Biochemist: The target is the proteic killer suppression protein from Actinomycetes: MDVGYKDNKLEKLCTNQREMQRKRPDIQKKLRLRINALRAAETLGDLVADDPGGAWHDLHGKRAGTWAGELSGNWRLLVEPTPNALSAVDATVVDIEDYH

The starting antibody Fv is: VH: QVQLQQSGPRLVRPSQTLSLTCAISGDSIDDADYLWSWIRQSPSRGLEWLGRTIVFYFGKNYYAVSVKSRITVNPDTSRNQFTLQLNSVTPEDTALYYCAREVNLPRFYHAFDYWGQGTLVTVSS VL: QSALTQPASVSGSPGQSITISCTGTSSDVGYKNYVSWYQQHPDKAPKVLLYDVSKRPSGVSSRFSGSKSGNTASLTISGLQAEDQADYHCSSLTSPRRIVFGGGTKLTVL

Computed backbone of the complex, before any changes:
Amino acid sequence: MDVGYKDNKLEKLCTNQREMQRKRPDIQKKLRLRINALRAAETLGDLVADDPGGAWHDLHGKRAGTWAGELSGNWRLLVEPTPNALSAVDATVVDIEDYH
Amino acid sequence: QVQLQQSGPRLVRPSQTLSLTCAISGDSIDDADYLWSWIRQSPSRGLEWLGRTIVFYFGKNYYAVSVKSRITVNPDTSRNQFTLQLNSVTPEDTALYYCAREVNLPRFYHAFDYWGQGTLVTVSS
Amino acid sequence: QSALTQPASVSGSPGQSITISCTGTSSDVGYKNYVSWYQQHPDKAPKVLLYDVSKRPSGVSSRFSGSKSGNTASLTISGLQAEDQADYHCSSLTSPRRIVFGGGTKLTVL
């Protein structure tokens, strides 16, 4: 998929290995894998099928149109596919969220 | 010191299957930063990307539209290698075949940073 | 036909600058910044010179530079040298997730 980022801070964290290691050593390995899976997959549907370690799922209610992938037991990578459909080839990383 | 070493037959008869192997040293085929591609070169069509395999989670394959009905790219993680199979070949499949490492880094992807030595495959009776 | 259009040949003298164009569509060269350039000497595999339009891998001379405007990418070689005599290929990612190459450009240094 074509992966965009909501802002420059999030982009630096998700694309720079030294920044990942420095700021988020707790999720670095999984963040790298989720981002690489996002970039490698052709569509959202392929991502969901072919990255089972991400446990990718759509959110509901106020967060409809956002999808979550696992970074740890508590942490999630939030992305917005465009369009919100399994055929989407574009996604924007919008947050890294703690489920606590 | 990443190296891609190609092997396989150089002469294939029409209607048969072209089969090539690419062995990887200095890197692991399941490295999440990389994808693994086959590219061919001919005087009439130049460089032509054929397809890729993705190994680090889900061995998903993507193929060029022109060959997608005839091509398979198979990873072998136990041998750290991947293969090209191109079915029902014709003389138009005569080309110099390369395997290549395709970069899958967040800012730097779909460039080919390491290439095999090339295998000239002739399709002829 | 190649998906991307390059001039078949270009020539220059030592010390000059030359530019090789690569023209595609809004679905490839015009789509974000997924353009790469490769140098290929006779009987050798291609070697990446530039990626992301203008970025050089470690070990590639600063004489090689790249740019893009609309659907056309350009490779510029400054301070032309005899060893620059080679074939040059551009590539771009397409939507969806395929790679296309230009037809290649033969550079002659005289």
């Amino acid at each position: 998929m074509d992966v965009g980022y909501k802002d420059n801070k999030l982009e630096k964290l998700c694309t720079n290995q030294r920044e990942m290691q420095r700021k988020r050593p707790d999720i670095q390995k999984k963040l790298r894998l989720r981002i690489n899976a996002l970039r490698a997959a052709e569509t959202l549907g392929d991502l969901v099928a072919d990255d089972p370690g991400g446990a990718w799922h759509d959110l509901h209610g106020k967060r409809a149109g956002t999808w979550a992938g696992e970074l740890s037991g508590n942490w999630r990578l939030l992305v917005e596919p465009t369009p919100n459909a399994l055929s989407a080839v574009d996604a924007t990383v919008v947050d890294i969220e703690d489920y606590h | 010191q990443v190296q891609l070493q190609q092997s396989g037959p150089r002469l294939v008869r029409p209607s048969q299957t072209l089969s090539l192997t690419c062995a990887i040293s200095g890197d692991s085929i399941d490295d999440a930063d990389y994808l693994w591609s086959w590219i061919r070169q001919s005087p009439s069509r130049g460089l032509e990307w054929l397809g890729r395999t993705i190994v680090f989670y889900f061995g998903k394959n993507y193929y060029a539209v022109s060959v997608k009905s005839r091509i398979t790219v198979n990873p072998d993680t136990s041998r750290n290698q991947f293969t090209l199979q191109l079915n029902s070949v014709t003389p138009e499949d005569t080309a110099l075949y390369y395997c290549a490492r395709e970069v899958n880094l967040p800012r730097f992807y779909h460039a080919f940073d390491y290439w095999g030595q090339g295998t000239l495959v002739t399709v002829s009776s | 036909q190649s998906a991307l259009t390059q001039p078949a040949s270009v020539s220059g003298s030592p010390g000059q600058s030359i530019t090789i164009s690569c023209t595609g569509t809004s679905s490839d060269v015009g789509y974000k910044n997924y353009v790469s350039w490769y140098q290929q000497h006779p009987d050798k595999a291609p070697k990446v010179l530039l990626y992301d339009v203008s970025k050089r891998p470690s070990g590639v001379s600063s004489r090689f530079s790249g740019s893009k405007s609309g659907n056309t990418a350009s490779l510029t070689i400054s301070g032309l040298q005899a060893e620059d005599q080679a074939d040059y290929h551009c590539s771009s990612l397409t939507s969806p997730r395929r790679i296309v190459f230009g037809g290649g450009t033969k550079l002659t240094v005289l």

Structural biologist: Every structure and effect here comes from prediction, with no laboratory measurement.

Biochemist: Numbering sequentially along each chain, the first candidate is VH Tyr57Asn + Lys60Glu, in CDR-H2. Tyr57 grazes target Asp50 and Asp51; Lys60 salt-bridges target Asp46. Is the predicted effect on affinity enhancing, neutral or detrimental?

Structural biologist: Strongly detrimental. No reliable binding pose emerges. This acidic patch may repel glutamate, though either substitution could be responsible.

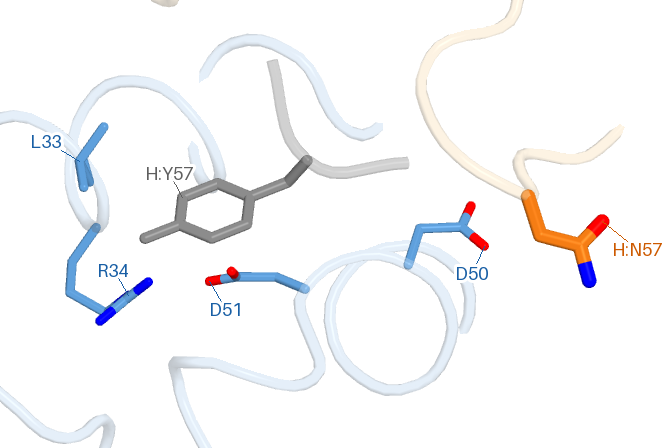
VH Tyr57Asn overlaid on the parent's pose, old side chain gray and new orange, with target Leu33, Arg34, Asp50 and Asp51 blue. Dashes in these pictures mark polar contacts in a single prediction; some don't hold up in repeat predictions, and the text doesn't count them.

Biochemist: VH Pro106Val + Tyr109Asp alters CDR-H3, where Pro106 rests against target Thr15 and Ile35, and Tyr109 against target Arg39. Is it expected to bind less well than the parent?

Structural biologist: Yes, weaker binding is predicted. The pose is uncertain, so contacts cannot explain why.

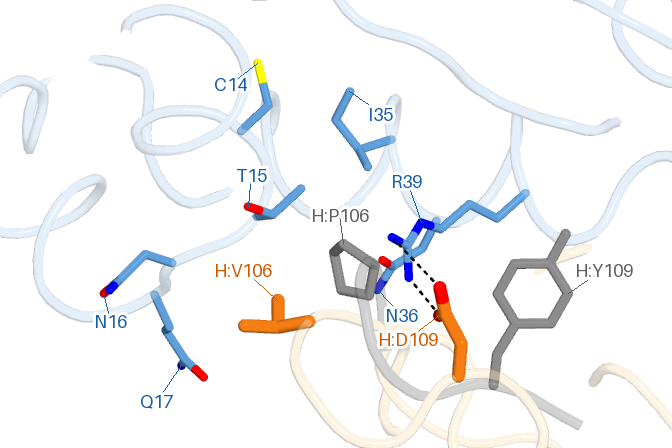
VH Pro106Val + Tyr109Asp, with target Thr15, Ile35 and Arg39.

Biochemist: VH Asn104Asp changes a CDR-H3 residue that hydrogen-bonds to target Asn36's backbone. True or false: predicted affinity rises.

Structural biologist: False; it falls sharply, with no dependable pose. Aspartate is similar in size but lacks the amide's hydrogen-bond donor, which that backbone probably needs.

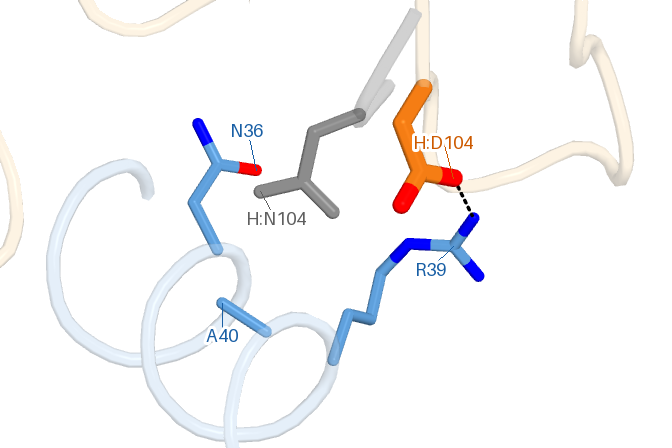
VH Asn104Asp, with target Asn36, Arg39 and Ala40.

Biochemist: Take VH Tyr57Asn + VL Arg97Tyr. Tyr57 skims target Asp50 and Asp51; Arg97, in CDR-L3, touches target Met1 and Glu42 and hydrogen-bonds to Met1's backbone. How would you classify the effect?

Structural biologist: Highly detrimental to predicted affinity. The new contacts are unresolved. Both candidates containing Tyr57Asn fare badly, making it suspect, but neither isolates it.

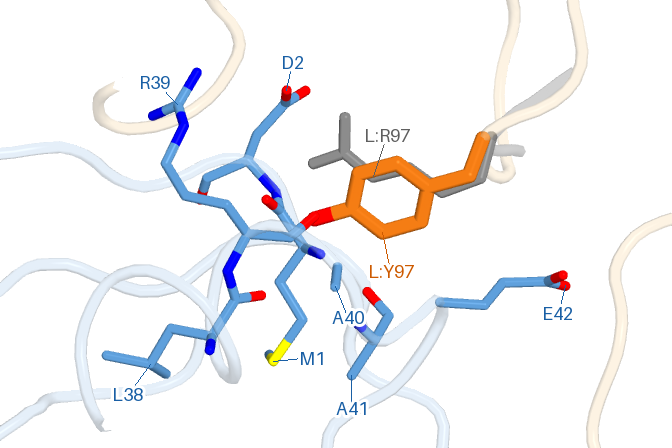
VL Arg97Tyr overlaid on the parent's pose, with target Met1, Asp2 and Glu42.

Biochemist: VH Tyr109Asp + VL Tyr34Asn replaces the ring against target Arg39 and a CDR-L1 tyrosine hydrogen-bonded to target Asp2. Should we expect poorer binding?

Structural biologist: No, comparable binding is expected, and the parent stays. Asp109 salt-bridges target Arg39, and VL Arg98 pairs with target Glu42. These gains may offset Asn34 losing contact and VH Pro106 leaving target Ile35.

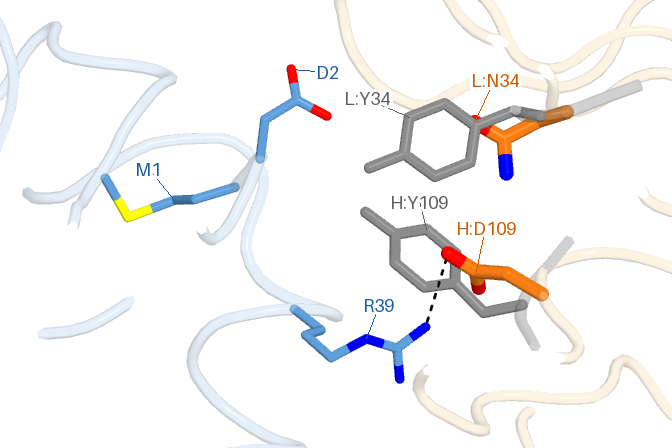
VH Tyr109Asp + VL Tyr34Asn, with target Met1, Asp2 and Arg39.

Biochemist: Consider VH Ala32Ser + Arg107Gly. Ala32, in CDR-H1, hydrogen-bonds through its backbone to target Asn36; Arg107, in CDR-H3, touches and hydrogen-bonds to target Thr15. True or false: this boosts modelled affinity.

Structural biologist: True, predicted affinity goes up, and this becomes the parent. Ser32 keeps the backbone bond and adds packing and a side-chain hydrogen bond to Asn36. Gly107 only brushes target Thr15 and Arg39, while VL Arg98 gains a salt bridge to target Glu42. The added hydroxyl, a more flexible loop, or both may help.

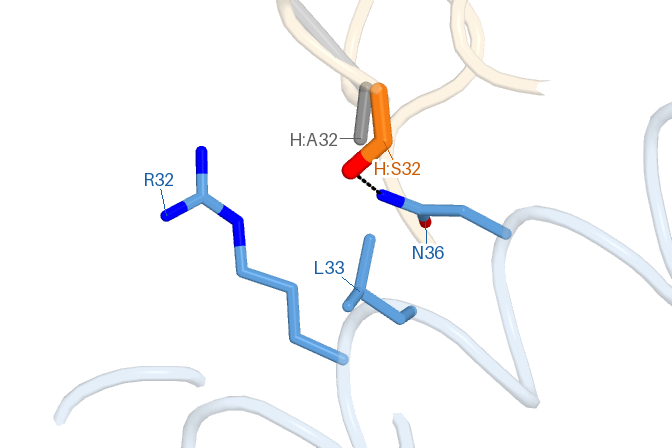
VH Ala32Ser, with target Arg32, Leu33 and Asn36.

Biochemist: VL Tyr31Phe + Lys32Val changes two CDR-L1 residues lying against target Asp2. Tyr31 hydrogen-bonds to it; Lys32 salt-bridges both it and target Asp90. Enhancing, neutral or detrimental?

Structural biologist: Severely detrimental, as modelled, and no trustworthy pose results. Neither new side chain offers carboxylates a donor or positive charge, a likely cause.

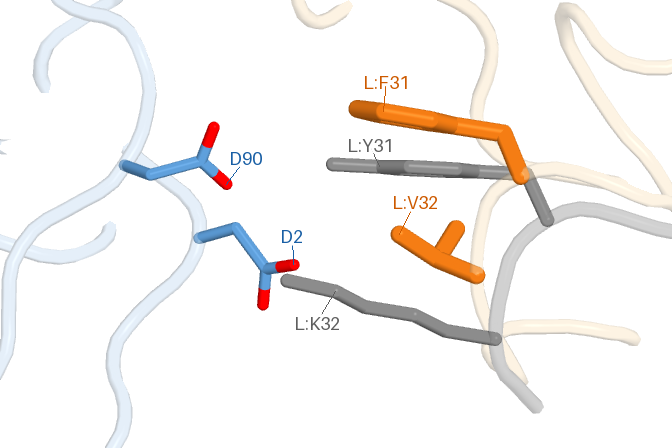
VL Tyr31Phe + Lys32Val, with target Asp2 and Asp90.

Biochemist: In VL Tyr34Pro + Arg98Ile, the outgoing tyrosine touches and hydrogen-bonds to target Asp2, and the CDR-L3 arginine pairs with target Glu42. Is this candidate predicted to bind less well?

Structural biologist: No, similar binding is expected, so the parent is kept. Neither replacement holds a steady contact, and VL Arg97 loses its bond to target Met1. A new salt bridge from VH Lys60 to target Asp50 may compensate.

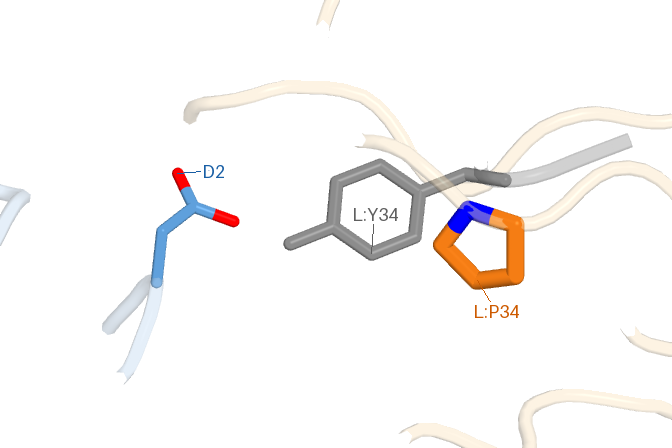
VL Tyr34Pro, with target Asp2.

Biochemist: VH Pro106Ala removes a ring nestled against target Thr15, Ile35 and Arg39. True or false: predicted affinity improves.

Structural biologist: True, computed affinity rises, making this the parent. Of those contacts, Ala106 retains only Thr15. VH Phe58 gains a backbone-to-backbone hydrogen bond with target Asp50, while some VL contacts with target Met1 and Asp2 disappear. A smaller residue may let the loops settle better.

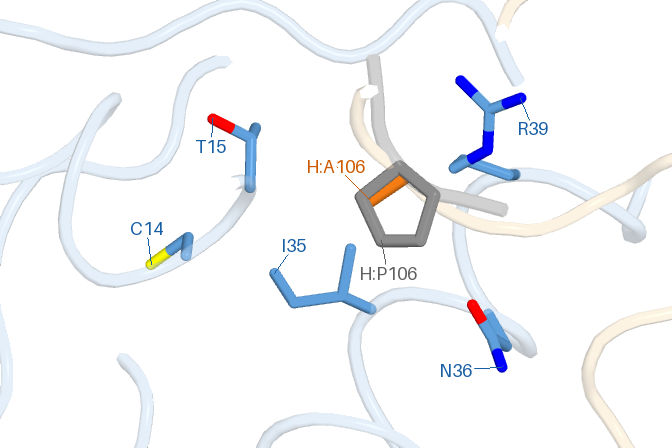
VH Pro106Ala, with target Thr15, Ile35 and Arg39.

Biochemist: Next is VH Lys60Leu + Gly107Leu. Lys60 salt-bridges target Asp46 and touches target Asp50; Gly107 scarcely reaches target Thr15. How do you classify it?

Structural biologist: Very detrimental to predicted affinity. The antibody cannot be placed reliably. Lost charge pairing and crowding at VH 107 are both plausible causes.

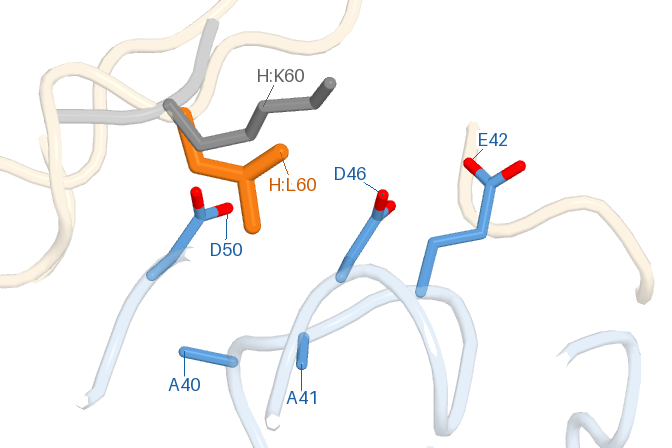
VH Lys60Leu overlaid on the parent's pose, with target Glu42, Asp46 and Asp50.

Biochemist: VH Ser32Phe replaces the serine that hydrogen-bonds to and sits against target Asn36. Would one expect it to bind less well?

Structural biologist: Yes, much weaker binding is predicted. Phe32 keeps the backbone bond and reaches target Lys29, Arg32 and Leu33, but the hydroxyl's bond is gone. VH Phe56, Phe58 and Phe108 lose contacts with target Ala40, Asp50 and Arg39, respectively, suggesting that the ring displaces neighbouring loops.

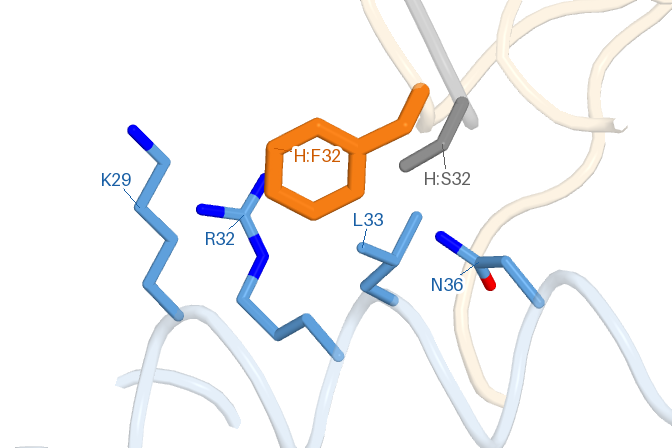
VH Ser32Phe, with target Lys29, Arg32, Leu33 and Asn36.

Biochemist: Consider VH Ala106Ile + VL Lys32Arg. Ala106 touches target Thr15; Lys32 bridges target Asp2 and Asp90. True or false: computed affinity increases.

Structural biologist: False; modelled affinity drops steeply. Ile106 adds target Arg32 and Ile35, while the new VL arginine keeps only Asp2. VH Tyr57 gains contacts, but VH Ser32, Phe56 and Phe58 lose some. Bulk may shift the interface, though losing Asp90 could also matter.

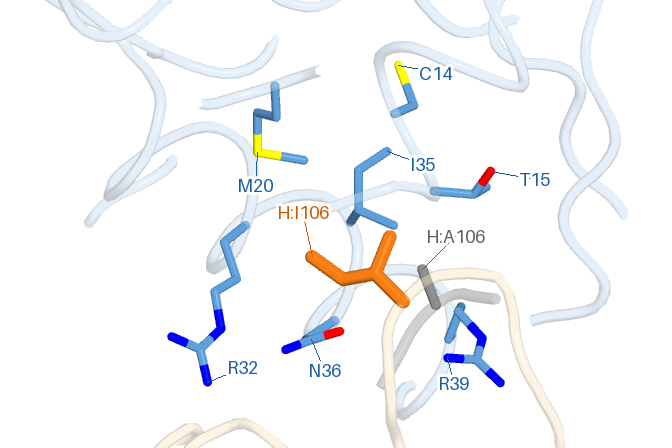
VH Ala106Ile, with target Thr15, Arg32 and Ile35.

Biochemist: VL Ser95Arg + Pro96Thr lies in CDR-L3, where Ser95 has no lasting contact and Pro96 leans on target Glu42. Enhancing, neutral or detrimental?

Structural biologist: Enhancing, by prediction, and both substitutions carry forward. Arg95 reaches target Val89, and Thr96 stays against Glu42. VL Tyr31 now hydrogen-bonds to target Asp90, and VH Leu105 and His110 meet target Gln17 and Arg39, respectively. Longer reach or a more pliable loop could explain the gain.

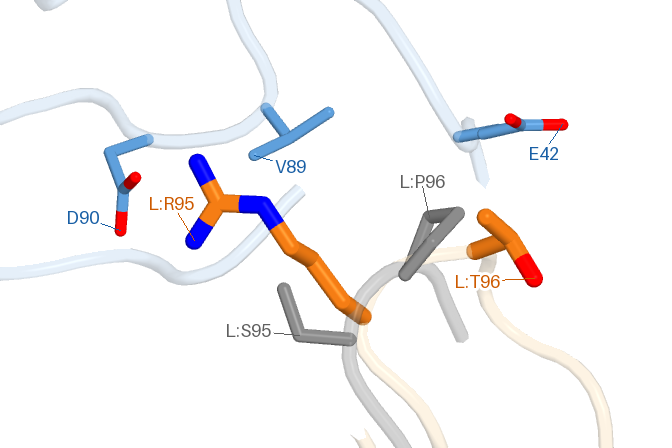
VL Ser95Arg + Pro96Thr, with target Glu42, Val89 and Asp90.

Biochemist: Take VH Gly107Ile + VL Arg97Tyr. Gly107 grazes target Thr15; Arg97 hydrogen-bonds to the target backbone at Met1 and Arg39 and lies against target Met1 and Glu42. Is binding expected to weaken?

Structural biologist: Yes, far weaker binding is predicted, without a credible pose. Isoleucine may crowd the loop, and tyrosine probably cannot reproduce arginine's bonds; their effects are inseparable here.

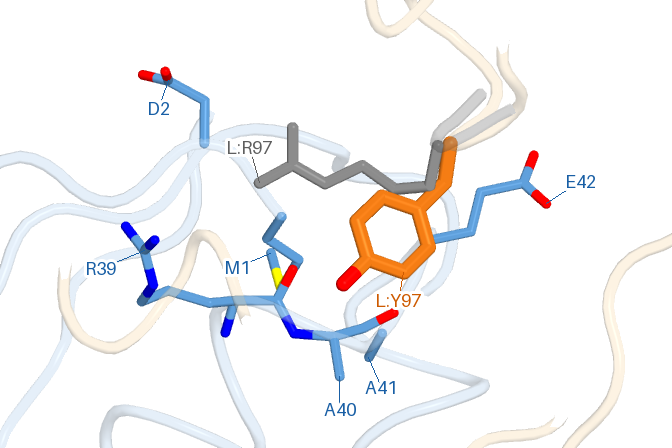
VL Arg97Tyr overlaid on the parent's pose, with target Met1, Arg39 and Glu42.

Biochemist: VH Asp33Glu lengthens a CDR-H1 residue that salt-bridges target Arg32 and hydrogen-bonds to target Asn36. True or false: modelled affinity goes up.

Structural biologist: False; predicted affinity falls greatly. Glu33 keeps the salt bridge but loses Asn36. VH Phe56 also leaves target Leu33 and Ala40, and VH Leu105 leaves target Arg32. The extra methylene apparently spoils the spacing.

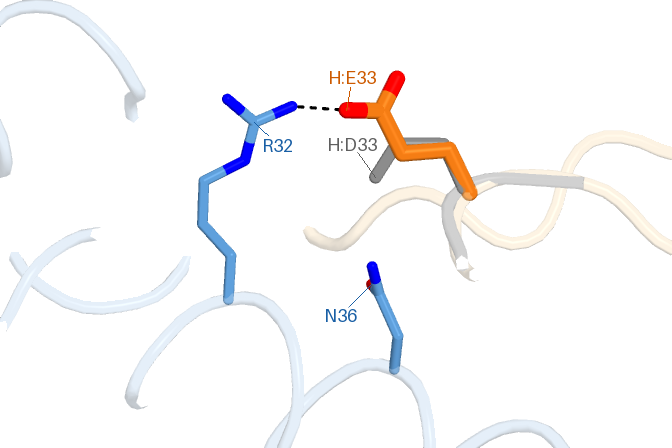
VH Asp33Glu, with target Arg32 and Asn36.

Biochemist: Which candidate ranks highest overall?

Structural biologist: The one carrying VH Ala32Ser + Pro106Ala + Arg107Gly and VL Ser95Arg + Pro96Thr. Its interface is confidently modelled, and it is predicted to bind far better than the start: VH: QVQLQQSGPRLVRPSQTLSLTCAISGDSIDDSDYLWSWIRQSPSRGLEWLGRTIVFYFGKNYYAVSVKSRITVNPDTSRNQFTLQLNSVTPEDTALYYCAREVNLAGFYHAFDYWGQGTLVTVSS VL: QSALTQPASVSGSPGQSITISCTGTSSDVGYKNYVSWYQQHPDKAPKVLLYDVSKRPSGVSSRFSGSKSGNTASLTISGLQAEDQADYHCSSLTRTRRIVFGGGTKLTVL

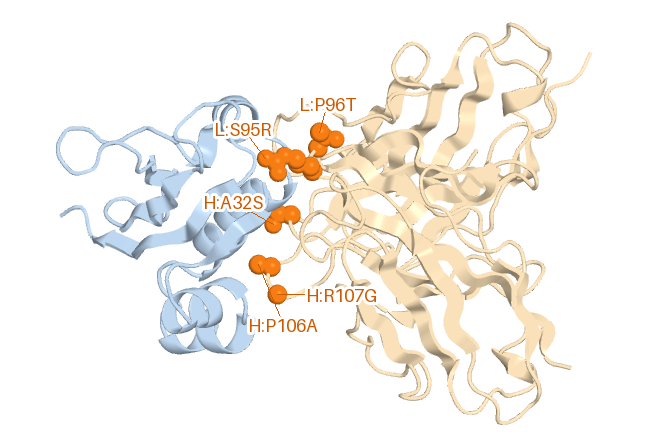
The whole final complex, target pale blue and binder pale orange, with side chains that differ from the start as orange spheres.

Biochemist: What does this target want from a binder?

Structural biologist: The predictions favor a close fit along the target helix bearing Arg32, Asn36 and Arg39. That means short polar side chains at VH Ser32, Asp33 and Asn104, aromatic packing from VH Phe56, and small residues at VH 106 and probably 107.

Around the helix, they favor positive charges and hydrogen-bond donors facing acids: VH Lys60 and Tyr62 at target Asp46, VL Tyr31 and Lys32 around target Asp2 and Asp90, and VL Arg97 beside target Met1 and Glu42. VL Arg95 and Thr96 help as a pair, while VH Tyr109, VL Tyr34 and VL Arg98 appear replaceable in the combinations tried.

They disfavor bulk at VH 32, extra length at VH 33 and an acid at VH 104. Paired substitutions also caution against large hydrophobic residues at VH 106 or 107, and against replacing VH Tyr57 or Lys60, or VL Tyr31, Lys32 or Arg97.